# Fitting a nanobody to a DUF721 protein

A largely helical protein surface poses a mixed chemical problem: nonpolar side chains lie among charged ones, and much of the backbone is already occupied with its own hydrogen bonds. Which groups should a binder cover, and which should it pair with? Here the binder is a nanobody and the target is a bacterial DUF721 domain-containing protein. However plausible they seem, the structures and binding effects below are computed, not measured.

Target sequence: MSMYLHDKNKRDLTNVSDVLDGLIARIAGTTGGVLLHLKKAWPELAGPSWSGRSDPVRIDGDTLVIEVENGSVASLLRFESPTLLSDLESALGSLPFTKVRLRVRRRQ

Starting nanobody: QVQLVESGGGLVQPRGSLRLSCAASGFSISDYIMSWYRQAPGKEREMVSTIFRSGDLTNYSDSVKGRFTISRDNAKNTVYLHMNSLKPEDTAVYYCNAFRHGGRPWGQGTQVTVSS

A model of the two together, with the target as the first chain:
């Protein structure tokens, strides 16, 4: 679903593009749609502090759960959570969460 | 040196349409998340729509979903907002914003007035 929408939307089919945009807007308005946007746009939204060292994994009630690679990263990034929330709100508008919880990735 | 310039606002009848443009200079929008915001008199600035640099993902506030469409043309370094089915509640100054972690340049705004 994800990659072909980009190509079709850009190139050839105005009527199809309008329909797809409407469908995407509906999906994006749900909690699952917000998480999908976050995952796809994480490098752009999160910046170098979070990108590569974290992954948004779930929205749990009013809390966005973000997996980080280890406890040292969690300690470092905890103080940047308010800035992250502000950036997310600016990019996405109204959010279905108001808090961030960091969860350390389990060893494999 | 970095600048965003909005244009295309004006006076329009209810149910009418407008296309806003946001031209960037001094930087490439291809590296930025681009957004439209609006501010009505006596209200706080609110997000209208956002377009991400990856995959042409878009987001819209509930008040404009289905009526407004954001698009970007990286070759022209310009972002657009197509506004259809305009209502008096859409009357505001519309601002363009570019976001990348570490920077958030804003435009000066363009007035949209929807009246009978």
């Amino acid at each position: 679903m994800s990659m072909y929408l980009h190509d079709k939307n850009k190139r050839d089919l105005t009527n199809v593009s309008d329909v797809l945009d409407g469908l995407i807007a509906r999906i994006a308005g749900t909690t699952g749609g917000v998480l999908l946007h976050l995952k796809k746009a994480w490098p752009e939204l999160a910046g170098p502090s979070w990108s590569g060292r974290s992954d948004p994994v779930r929205i749990d009630g009013d809390t966005l759960v973000i997996e980080v690679e280890n406890g040292s990263v969690a300690s470092l990034l905890r103080f940047e959570s308010p800035t992250l929330l502000s950036d997310l709100e600016s990019a996405l508008g109204s959010l279905p969460f108001t808090k961030v919880r960091l969860r350390v990735r389990r060893r494999q | 040196q970095v600048q965003l310039v909005e244009s295309g606002g004006g006076l329009v009848q209810p149910r009418g349409s407008l296309r806003l443009s946001c031209a960037a200079s001094g930087f490439s929008i291809s590296d930025y998340i681009m957004s439209w915001y609006r501010q009505a008199p006596g209200k706080e600035r609110e997000m209208v729509s956002t377009i991400f640099r990856s995959g042409d993902l878009t987001n819209y506030s509930d008040s404009v979903k289905g009526r407004f469409t954001i698009s970007r043309d990286n070759a022209k370094n310009t972002v657009y907002l197509h506004m259809n089915s305009l209502k008096p509640e859409d009357t505001a100054v519309y601002y363009c914003n570019a976001f990348r972690h570490g920077g958030r340049p804003w435009g000066q705004g363009t007035q949209v007035t929807v009246s009978s």

Numbering runs sequentially along each chain, not by an antibody scheme. The starting nanobody, which has no reliable placement on the target, is the first working design.

## 1. What does N59Y do in CDR2?

N59Y is predicted to be helpful, and this variant becomes the working design. The nanobody now takes a definite pose, with Y59 resting against target H37 and L92. An aromatic ring probably spans these side chains better than a small amide can.

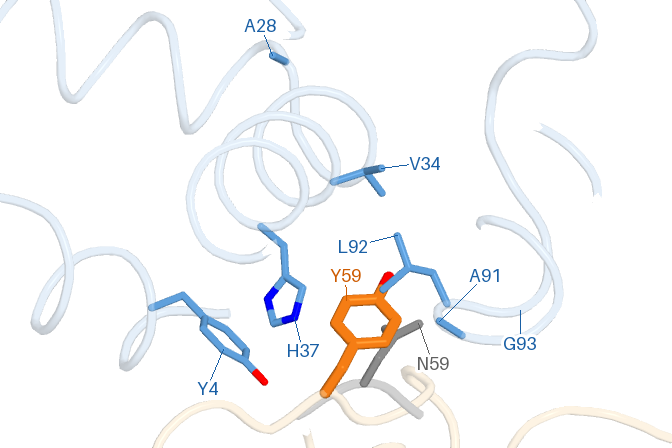
N59Y is shown near target H37 and L92, with the old side chain gray, the new one orange and target residues blue. Here and below, any dashes link polar atoms that lie close in one sampled model; the text counts only contacts that most of the models share.

## 2. How does L57R fare in the same loop?

Predicted binding is far weaker with L57R, so leucine stays. Binder L57 lies against target K40 and A41, whereas the variant cannot be placed reliably. Arginine may spoil a nonpolar contact while bringing positive charge close to the lysine.

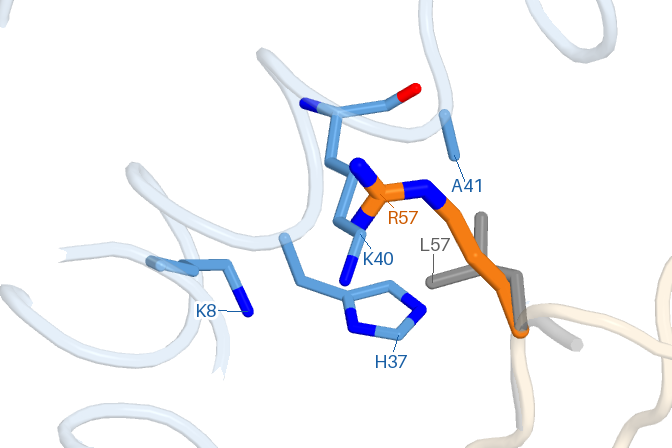
L57R is overlaid on the earlier pose, near target K40 and A41.

## 3. What follows from T50F in CDR2?

T50F is predicted to be very harmful and is dropped. Binder T50 touches target A91 and hydrogen-bonds to its backbone, but with phenylalanine no dependable pose emerges. The ring cannot make that bond and may be too large for the space.

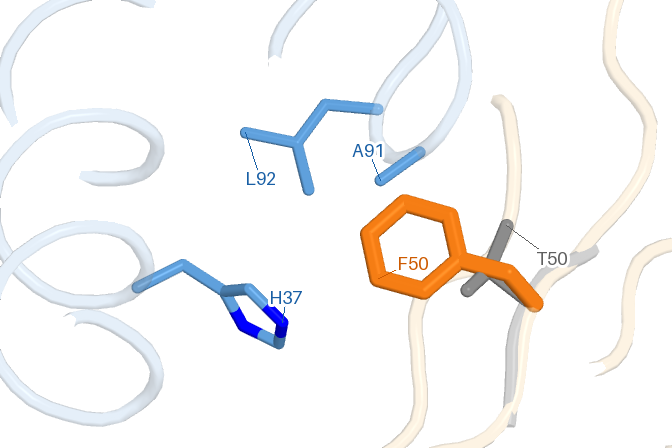
T50F is overlaid on the earlier pose, near target A91 and L92.

## 4. What is the effect of Y59L?

Y59L is predicted to diminish binding sharply, and tyrosine remains. Without the ring against target H37 and L92, the nanobody again lacks a settled placement. Nonpolar character alone seems insufficient, perhaps because branched leucine offers no flat face.

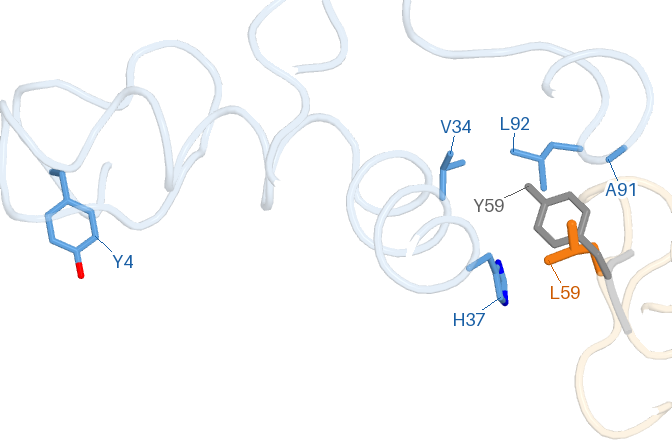
Y59L is shown with target V34, H37 and L92.

## 5. How does Y59F compare?

Y59F is predicted to be harmless but brings no gain, so Y59 stays. Phenylalanine meets target H37 and L92 just as tyrosine does. This suggests that the ring does the work and the hydroxyl adds little.

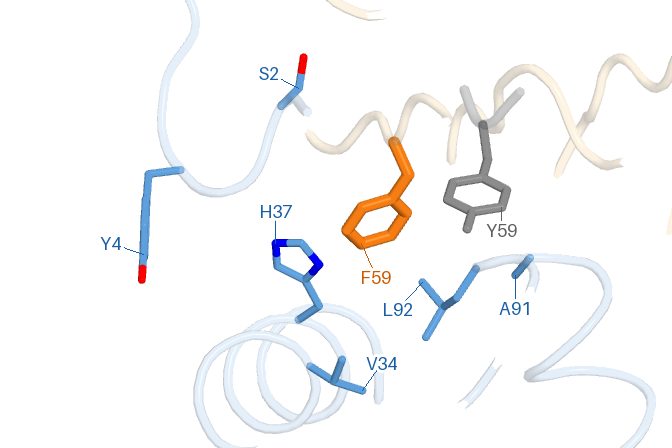
Y59F appears beside target V34, H37 and L92.

## 6. What happens with I33P in CDR1?

I33P is predicted to boost binding greatly and joins the working design. Proline touches target E44, as isoleucine did, but the pose shifts. The backbone of binder T58 now hydrogen-bonds to target H37, and binder R100 bonds to the backbone of target A46. Binder F99 leaves target S90 and gains contact with L45.

The benefit therefore seems indirect: compact, rigid proline may shape the loop so that other residues seat better.

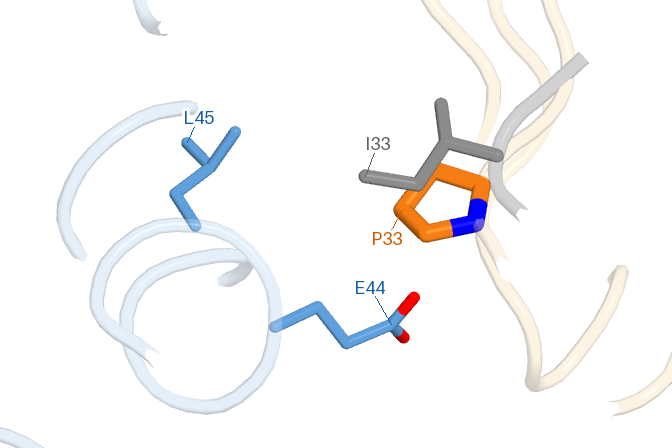
I33P is shown with target E44 and L45.

## 7. What does R100F do in CDR3?

R100F is predicted to be severely damaging, so arginine is kept. Binder R100 forms a salt bridge with target D87 and hydrogen-bonds to the target backbone at L45 and A46. Phenylalanine can do neither and finds no lasting contact. Binder H101 picks up a hydrogen bond to target D87, apparently too little to compensate.

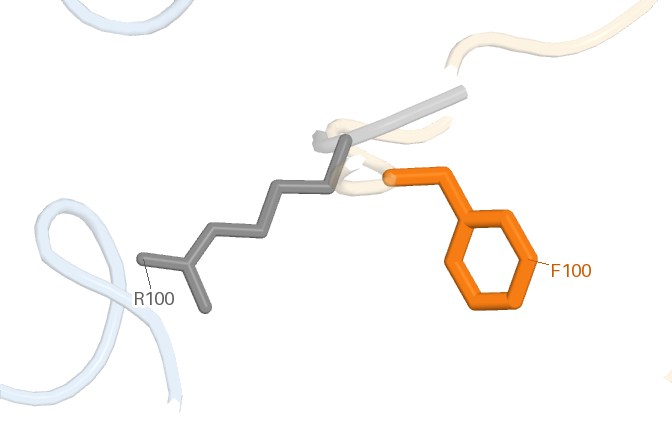
R100F is shown with the old binder overlaid on the new pose and no target residue near enough to draw.

## 8. How does T50Y fare?

With T50Y, predicted binding is much weaker, and threonine stays. The pose in which T50 bonds to the backbone of target A91 gives way to an uncertain placement. Tyrosine has a hydroxyl but holds it much farther out. Since both aromatic swaps do badly, limited room is a likely explanation.

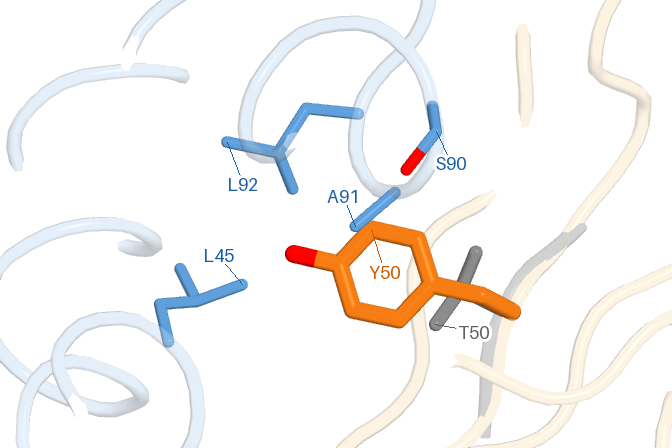
T50Y is overlaid on the earlier pose, near target S90, A91 and L92.

## 9. What follows from F52I in CDR2?

F52I is predicted to be very harmful and is set aside. Binder F52 covers target A41, E44 and L45, while isoleucine reaches only E44. Binder R100 also loses its links to target D87 and A46, and binder T58 its bond to target H37.

New contacts, including binder M47 with target A91 and binder F99 with target S90, do not make up the loss. The broad ring probably steadies the surrounding interface.

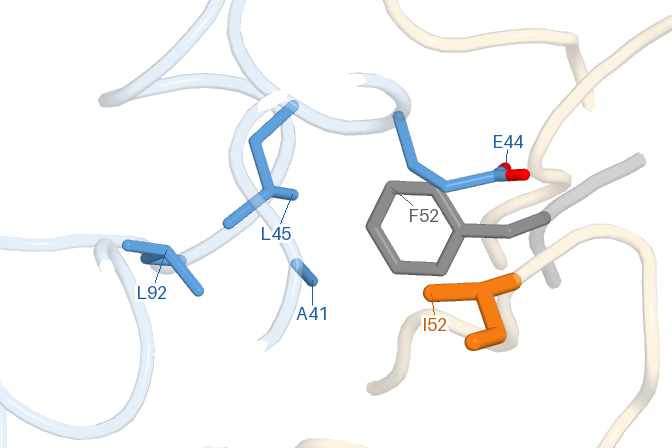
F52I appears among target A41, E44 and L45.

## 10. What is the effect of Y59S?

Y59S is predicted to be tolerated, with no clear gain, so Y59 remains. Serine still touches target L92 and replaces ring packing against target H37 with a hydrogen bond. That histidine also gains contact with binder L57 and loses its bond to binder T58. In this design, a polar contact can apparently stand in for the ring.

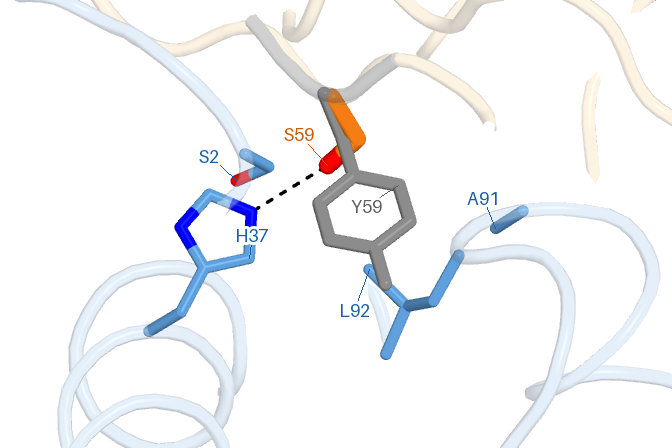
Y59S is shown near target H37 and L92, with the old binder overlaid on the new pose.

## 11. What happens with S35N in CDR1?

S35N is predicted to diminish binding, and serine is retained. Either side chain only grazes target S90 and A91, so the contacts do not explain the loss.

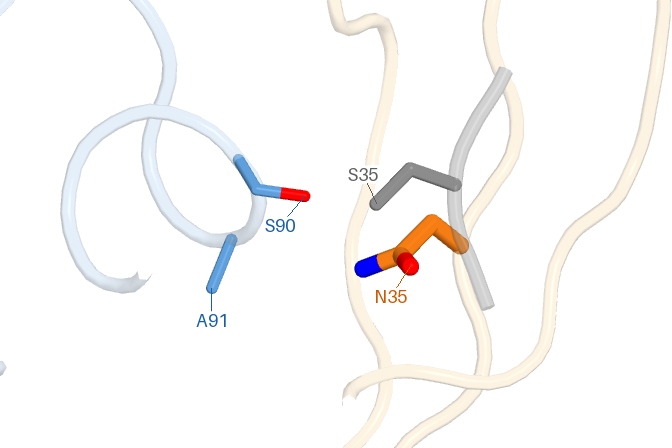
S35N is shown beside target S90 and A91.

## 12. What does R53K do in CDR2?

Predicted binding is about the same with R53K, and the working design keeps arginine. Both residues lean against target E44 and hydrogen-bond to it through their own backbone. The swap preserves the positive charge as well as these contacts.

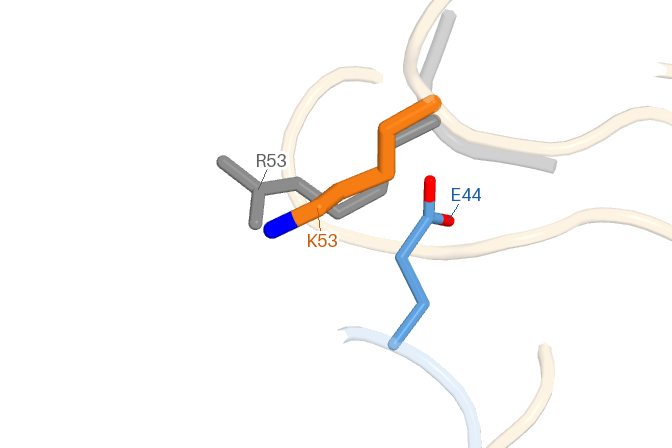
R53K is shown with target E44.

## 13. How does F99I fare in CDR3?

F99I is predicted to be harmful, so phenylalanine stays. Its ring lies against target L45, D87 and A91. Isoleucine keeps A91 and adds S90 but loses the others. Elsewhere, binder R100 gains contact with target G47, while binder T58 loses its bond to target H37. The shorter side chain probably cannot span the same patch.

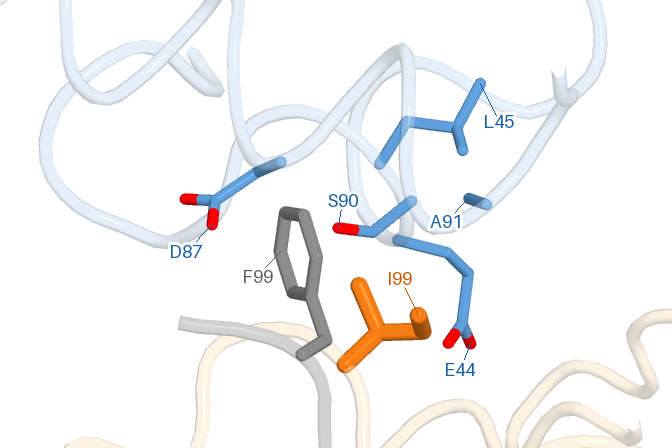
F99I appears among target L45, D87, S90 and A91.

## 14. What follows from R53L?

R53L is predicted to be harmless, though without an advantage, and is not carried forward. Leucine retains both the packing against target E44 and the backbone hydrogen bond to it. Taken with the lysine variant, this suggests that positive charge is dispensable here, even beside an acidic residue.

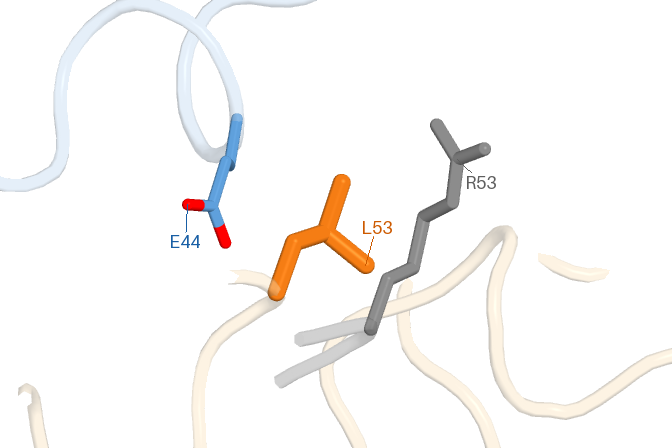
R53L is shown with target E44.

## 15. What is the effect of F52Y?

F52Y is predicted to be advantageous and enters the working design. The ring still covers target A41, E44 and L45, and tyrosine also touches and hydrogen-bonds to target H37. That histidine gains contact with binder L57 and gives up its bond to binder T58. The likely benefit is an added polar partner with the aromatic packing intact.

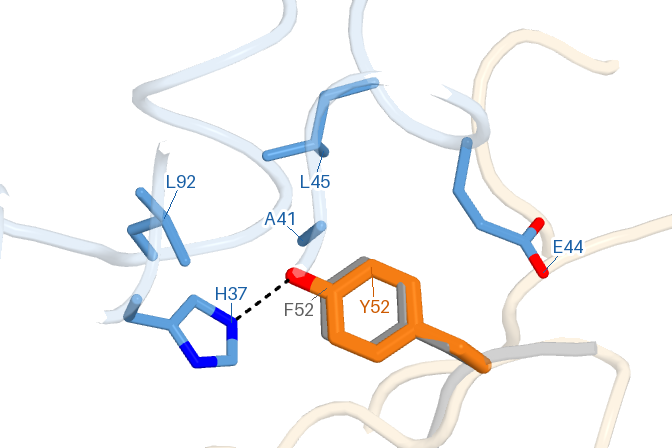
F52Y appears among target H37, A41, E44 and L45.

## 16. How does F99Y compare?

F99Y leaves predicted binding essentially unchanged, so F99 stays. Tyrosine preserves the contacts with target L45, D87 and A91 and adds a hydrogen bond to the L45 backbone. That bond may only repay the cost of taking the hydroxyl out of water.

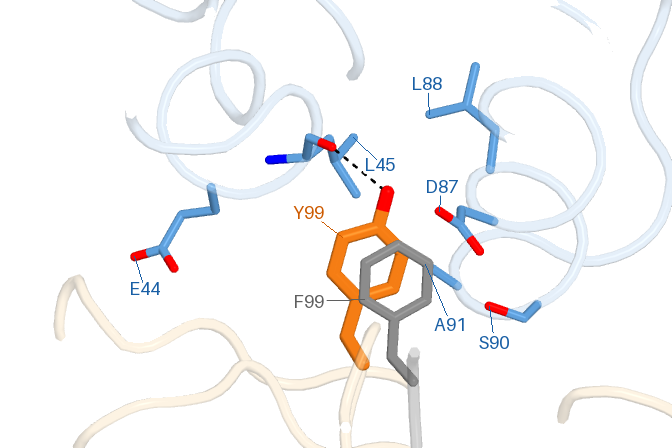
F99Y is shown with target L45, D87 and A91.

## 17. What does Y59S do alongside binder Y52?

This time Y59S is predicted to be very damaging, and tyrosine is kept. Serine again hydrogen-bonds to target H37, but the contact with target L92 is now lost, and a new one between binder M47 and target A91 does not compensate.

With binder Y52 already bonded to H37, serine's bond may be worth less. A swap tolerated in one design need not be tolerated in the next.

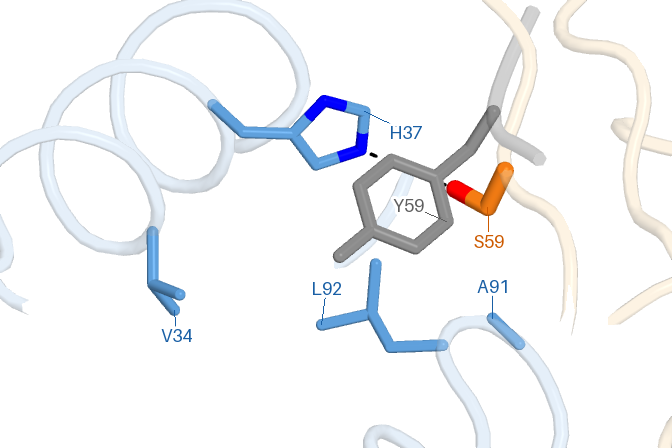
Y59S is shown beside target H37, A91 and L92.

## 18. What happens with P33K?

Predicted binding is far weaker with P33K, so proline stays. Binder P33 rests against target E44, and although lysine could in principle pair with that acid, the variant finds no trustworthy pose. As with isoleucine, greater size or a looser backbone may interfere with seating.

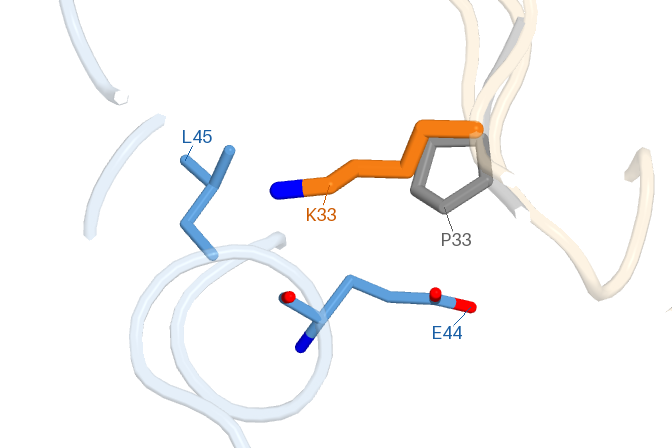
P33K is overlaid on the earlier pose, near target E44 and L45.

## What this target wants

The best design overall carries I33P, F52Y and N59Y. Its interface is modelled with confidence, and its predicted binding is far stronger than that of the start.

Final nanobody: QVQLVESGGGLVQPRGSLRLSCAASGFSISDYPMSWYRQAPGKEREMVSTIYRSGDLTYYSDSVKGRFTISRDNAKNTVYLHMNSLKPEDTAVYYCNAFRHGGRPWGQGTQVTVSS

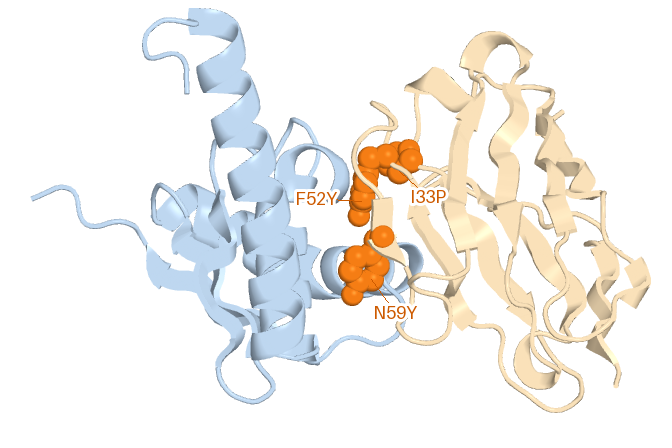
The whole final complex is shown with the target pale blue, the binder pale orange and side chains that differ from the start as orange spheres.

The predictions favor aromatic rings at binder positions 52, 59 and 99. Tyrosine suits 52, where it covers target A41, E44 and L45 and bonds to H37. Tyrosine or phenylalanine serves at 59, against target H37 and L92, and at 99, against target L45, D87 and A91.

Around these rings, they favor proline at 33, a small hydrogen-bonding threonine at 50 by target A91, nonpolar leucine at 57 by target K40 and A41, and arginine at 100 to pair with target D87. Binder framework residues Y37 and M47 also meet the target, at S90 and at L92 and G93 respectively, but are untested. Position 53 accepts lysine or leucine, although its arginine forms a salt bridge with target E44 in the final model.

The predictions argue against branched aliphatic replacements for the rings, aromatics at 50, lysine at 33, asparagine at 35, arginine at 57 and phenylalanine at 100. They also disfavor serine at 59 once position 52 is tyrosine.